User: The target is a putative P27-family phage terminase small subunit from Bacillales: MAHEYKPKNIRKKAAKDVFYTLANELEKVNKLNDKTYLIINNFALLEQIKLDLIDDIRARGVVELFKNGSQEMMRDNKSVDKVMNTIERQRRLLAELRLTPASEREIVGMVATVEESDEFEKY

The starting binder is a nanobody: QVQLQESGGGLVQAGGSLRLSCTTSGFTSSIMMMSWFRQAPGEEREFVGAIIPIIDITDYADSVKGRFTISRDNAKNTFYLQMNSLKTEDTAVYYCAAGVRSGRYPWGDETYWGQGTQVTVSS

Predicted starting complex, target first:
Amino acid sequence: MAHEYKPKNIRKKAAKDVFYTLANELEKVNKLNDKTYLIINNFALLEQIKLDLIDDIRARGVVELFKNGSQEMMRDNKSVDKVMNTIERQRRLLAELRLTPASEREIVGMVATVEESDEFEKY
Amino acid sequence: QVQLQESGGGLVQAGGSLRLSCTTSGFTSSIMMMSWFRQAPGEEREFVGAIIPIIDITDYADSVKGRFTISRDNAKNTFYLQMNSLKTEDTAVYYCAAGVRSGRYPWGDETYWGQGTQVTVSS
């Protein structure tokens, strides 16, 4: 079926694919509307931002040793923390959509995370 | 309550292999990054490599790239450092370190260190 809703401000194919998959799953259950459109567009924007942050981590590395007085501390590339933030925000948006477990598994398989964690596991 | 315990160190001939383990317990926050560092007598602590579990990205110091591999047991709280083609210059005390998100917005990361395990490479 043709969708009236299209991704906005999303350039990356992987992020657009996530948007359209979410739109299709919502359409199957008659939940694609202006409200859910904003949710799935934000989810896809976060996917694009996450991919950009991952690129930055690969280019600049993940950790450096930082001395603070007599203590030694790891200092991460700040993009690492930002990736964690995008994952957390995406989890909240996905939960808000109340997709079936099968639909959620499909989306989880598309996003740039590989860890099996409680944040992607459903009852 | 937070504990990191290294094991697997020992004496090995040059060209040989060792696998170090880092078992974690007592963490209440998600581990953002697991790192390996090493320190030889009279030298500063040196970054060896790190993994960001949730996106499964690894990074290594140039001196060990291609010879050392970090992995984890998805089912358990254990991270590994596989060391191949060992050289006498790899002789050091090896430490694992965990970077966690503290939940304290102004301070960012907290770092926890293990006690260290000795690796001695003989020629």

Where does it sit?

Reply: Its CDR1 and CDR2 loops cover a hydrophobic patch formed by target I54, I57, V62, V80, V83, M84 and I87, while CDR3 reaches target D81, M84 and N85. Numbering is sequential along each chain, and both chains have an I54 and an I57. Every verdict on binding comes from a predicted interface, so structures and outcomes alike are computed, not measured. Each trial is compared with the incumbent, the best design so far.

User: What does M32F in CDR1 do?

Reply: It improves predicted binding and becomes the incumbent. The pose shifts, but phenylalanine rests against target V80 and M84 as methionine does. Its broad, rigid ring probably fits this hydrophobic surface better.

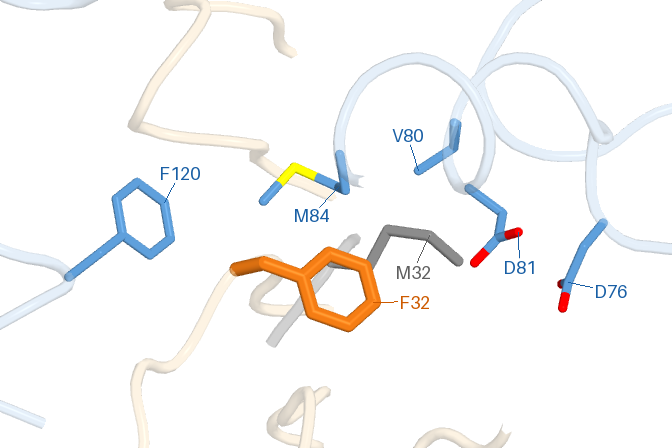
M32F by target D76, V80, D81, M84 and F120, with the old side chain gray, the new one orange and target residues blue. Only one of the repeated predictions is pictured each time, with dashes for its possible hydrogen bonds; a bond that most other predictions lack is treated as absent in the text.

User: And G99K in CDR3?

Reply: Predicted binding is improved, so the edit is kept. Glycine has no steady contact, whereas lysine forms a salt bridge with target D76. The binder shifts, and its R101 loses a bridge to target D81. The gain may come from replacing a flexible glycine rather than from the charge itself.

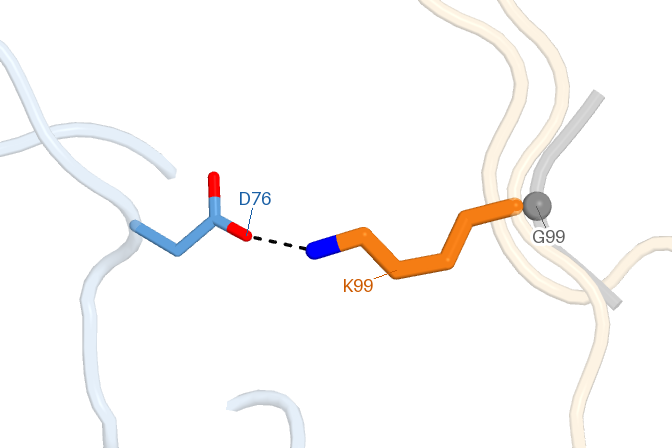
G99K beside target D76.

User: What about Y105F in CDR3?

Reply: Predicted binding is unchanged, and the incumbent stays. Unlike tyrosine, phenylalanine settles against target N85, E88, R89 and R92. However, binder R101 leaves target M84 and binder D109 nears the like-charged target D76, which may offset that packing.

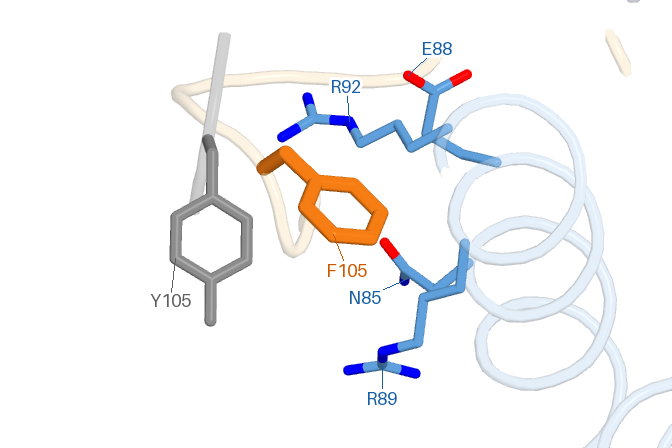
Y105F with target N85, E88, R89 and R92.

User: How does R101G, in the same loop, fare?

Reply: It leaves predicted binding about level and is not kept. Arginine lies against target M84 and hydrogen-bonds to N85, while glycine only grazes M84. Other contacts rearrange too, but the arginine appears dispensable here.

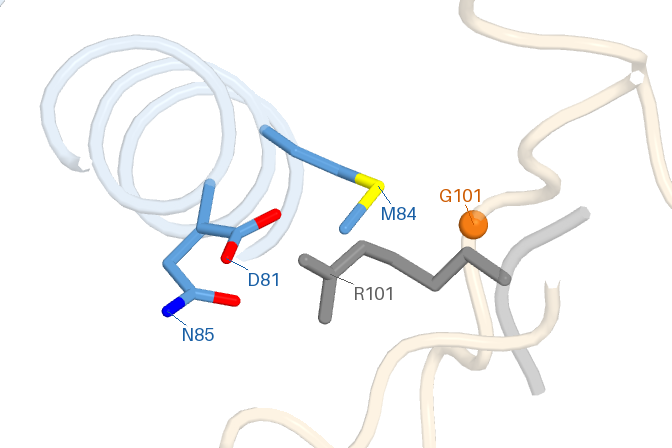
R101G near target D81, M84 and N85.

User: What happens with D59S in CDR2?

Reply: Predicted binding is reduced, so aspartate stays. Serine preserves the packing against target V62 and the hydrogen bond to its backbone, but loses target G61. The pose shifts, and binder R101 regains its bridge to target D81. Aspartate may simply fit this target loop more fully.

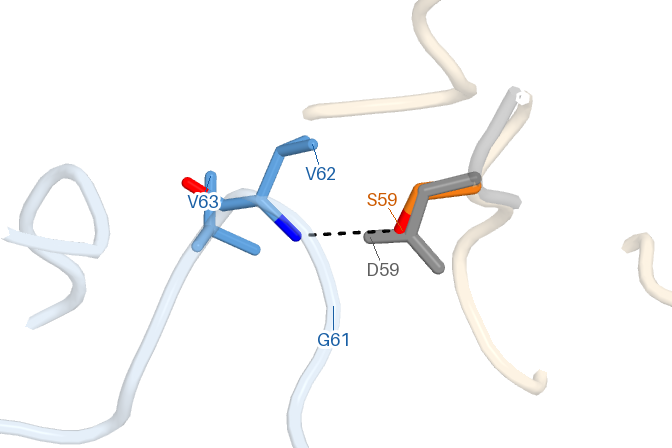
D59S alongside target G61, V62 and V63.

User: And K99N in CDR3?

Reply: There is no real change in predicted binding, and lysine is retained. Asparagine gives up the bridge to target D76, while binder I51 and P53 pick up target Y123. Either new contacts compensate, or having a side chain here matters more than its charge.

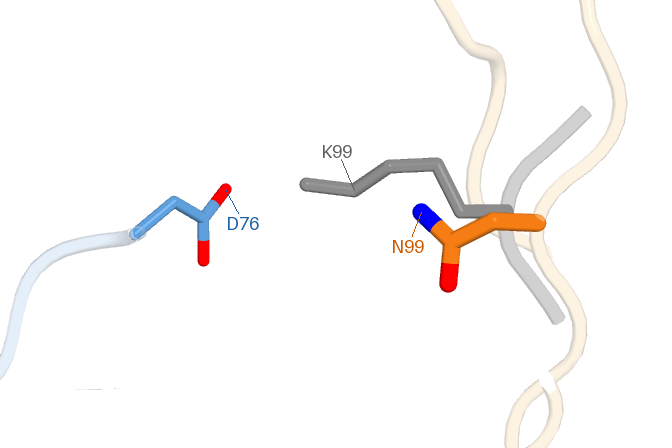
K99N near target D76.

User: What does I57N in CDR2 do?

Reply: Predicted binding is greatly reduced, and the edit is dropped. Isoleucine nestles against target I57 and R58, whereas asparagine only brushes them and V62. In the shifted pose, binder I54 and I55 also lose target M84 and V83, respectively. A polar amide seems a poor substitute for this hydrophobic packing.

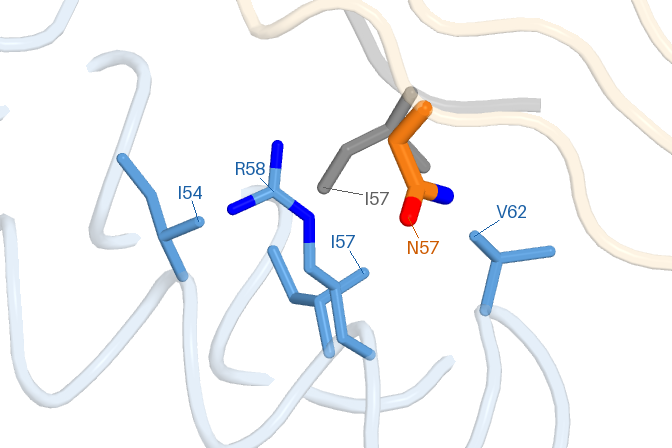
I57N with target I54, I57, R58 and V62.

User: How about P53E, also in CDR2?

Reply: The incumbent stays, as predicted binding is essentially unchanged. Both residues only skim target V114. Although the pose and nearby contacts shift, this position probably lies far enough out to tolerate a charge.

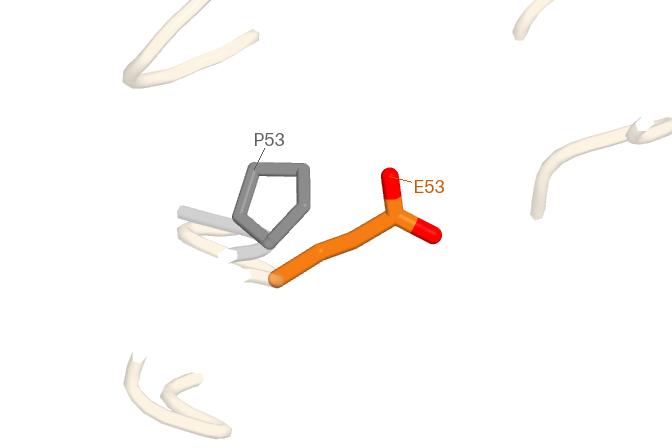
P53E, with no target residue close enough to draw.

User: And W107K in CDR3?

Reply: Predicted binding holds steady, and the edit is not adopted. Tryptophan leans on target E88 and R92, while lysine finds no lasting contact in the shifted pose. That packing apparently contributes little.

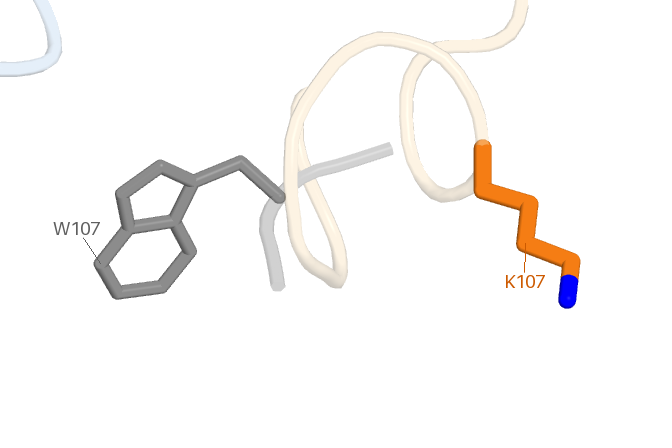
W107K, with the old binder laid onto the new pose and no target residue close enough to draw.

User: What comes of I57D in CDR2?

Reply: It sharply reduces predicted binding, so isoleucine remains. The variant has no reliable pose, so its contacts cannot be read. Placing a charge where isoleucine meets target I57 and R58 is plausibly costly, even with an arginine nearby.

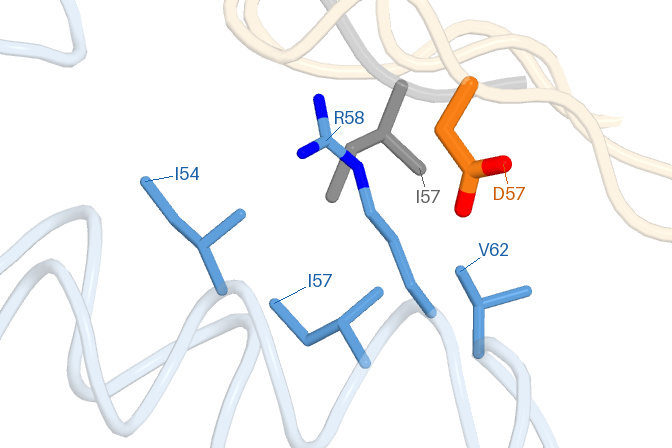
I57D with target I54, I57, R58 and V62.

User: What about D109A in CDR3?

Reply: Predicted binding is improved, making this the incumbent. Aspartate sits near the negative target D81, whereas alanine lightly touches D81 and M84, so relief of repulsion is a likely reason. The pose also shifts: binder F32 gains target V83, binder M33 gains target V80, and binder I55 makes a backbone hydrogen bond to target R58. Binder I52, I54 and R101 give up some contacts.

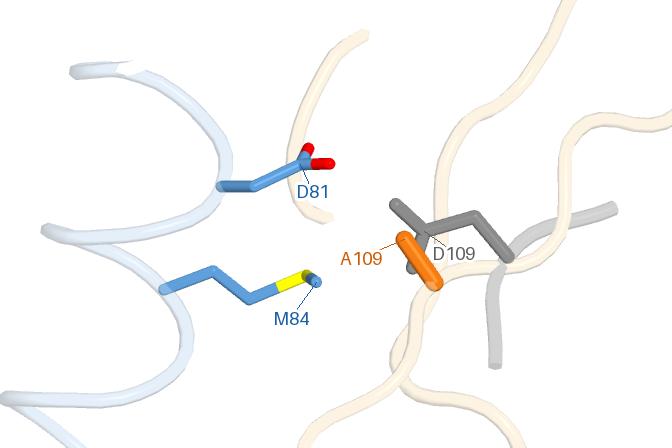
D109A beside target D81 and M84.

User: How does W107T in CDR3 compare?

Reply: It is about even in predicted binding, and tryptophan stays. The large ring spans target N85, E88, R89 and R92, and the residue makes a backbone hydrogen bond to N85. Threonine merely grazes N85, but binder Y105 moves onto target R89 and R92, perhaps compensating.

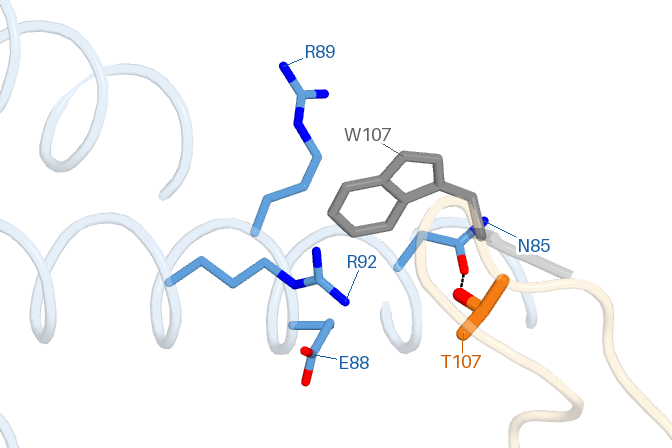
W107T with target N85, E88, R89 and R92.

User: And I55T in CDR2?

Reply: Predicted binding is reduced by a wide margin, and the edit is rejected. Isoleucine presses against target I54 and V83, besides its backbone bond to R58. Threonine yields no dependable pose, and is probably too small and polar for this spot.

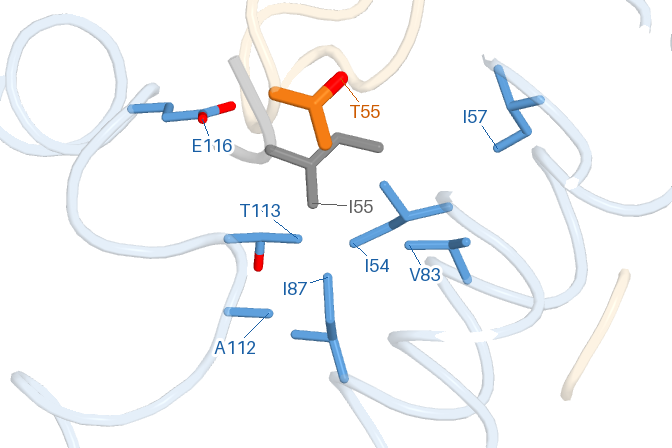
I55T among target I54, I57, V83 and I87.

User: What does S30V in CDR1 do?

Reply: Predicted binding is unchanged, so serine stays. Contact moves from target Y123 to F120, and binder W107 loses target R89. Swapping one aromatic neighbour for another seems an even trade.

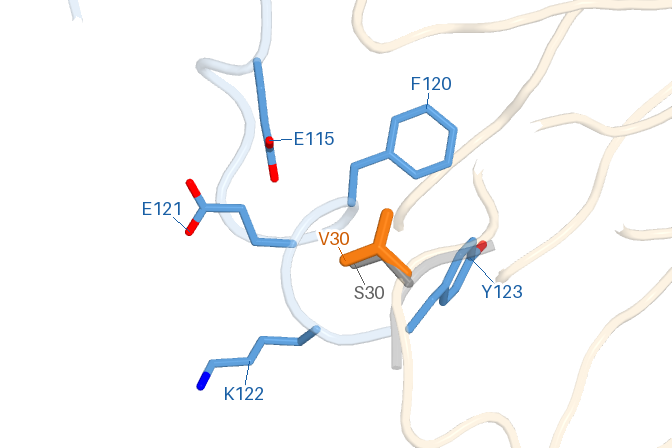
S30V near target F120, K122 and Y123.

User: What about F32L in CDR1?

Reply: The reduction in predicted binding is large, and phenylalanine is retained. Its ring covers target V80, V83 and M84, but leucine reaches only M84. As the pose shifts, binder M33 and K99 lose target V80, and binder I55 loses its bond to target R58. Contacts gained elsewhere apparently cannot make up for this.

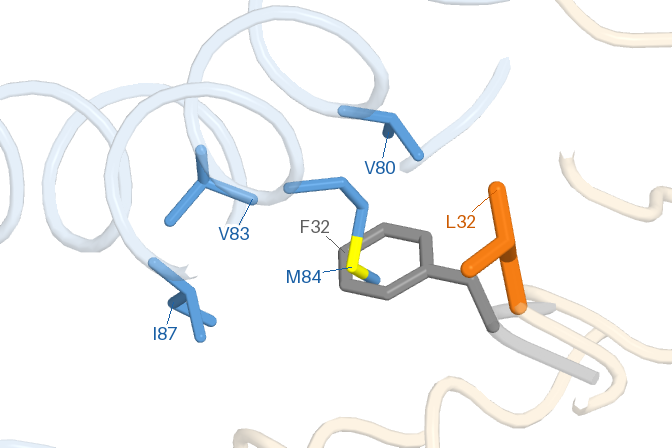
F32L with target V80, V83, M84 and I87.

User: And F32I?

Reply: Predicted binding is strongly reduced, and the incumbent stands. Isoleucine likewise keeps only target M84, with the same losses elsewhere. Since methionine, leucine and isoleucine all trail phenylalanine, the ring's size and shape seem to matter beyond hydrophobicity alone.

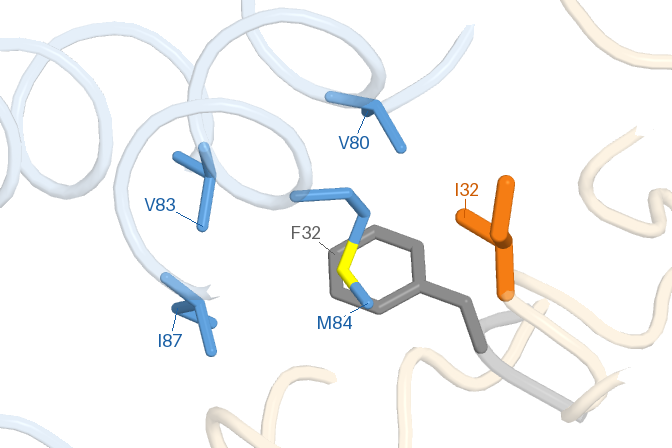
F32I with target V80, V83, M84 and I87.

User: Which design is best overall?

Reply: It is M32F+G99K+D109A, whose modelled interface is confident and whose predicted binding is greatly improved over the start: QVQLQESGGGLVQAGGSLRLSCTTSGFTSSIFMMSWFRQAPGEEREFVGAIIPIIDITDYADSVKGRFTISRDNAKNTFYLQMNSLKTEDTAVYYCAAKVRSGRYPWGAETYWGQGTQVTVSS

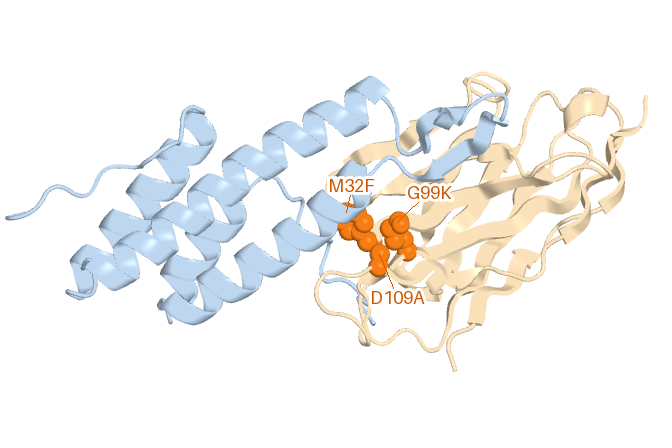
The final complex, with the target pale blue, the binder pale orange and the side chains of M32F+G99K+D109A as orange spheres.

User: What does this target want from a binder?

Reply: The predictions favor a closely fitted hydrophobic centre. That means an aromatic ring at binder position 32 against target V80, V83 and M84, and isoleucines at binder 55 and 57 against target I54, I57, R58 and V83. Beside it, aspartate at binder 59 suits the target's G61 and V62 loop better than serine.

Near the acidic target D76 and D81, they favor alanine over aspartate at binder 109 and lysine over glycine at binder 99, though asparagine does about as well there. Binder positions 30, 53, 101, 105 and 107 tolerate the edits tried, even where many contacts come or go.

The changes to avoid, by these predictions, are polar or charged residues at binder 55 and 57, aliphatic replacements for the ring at binder 32, and a negative charge facing target D81.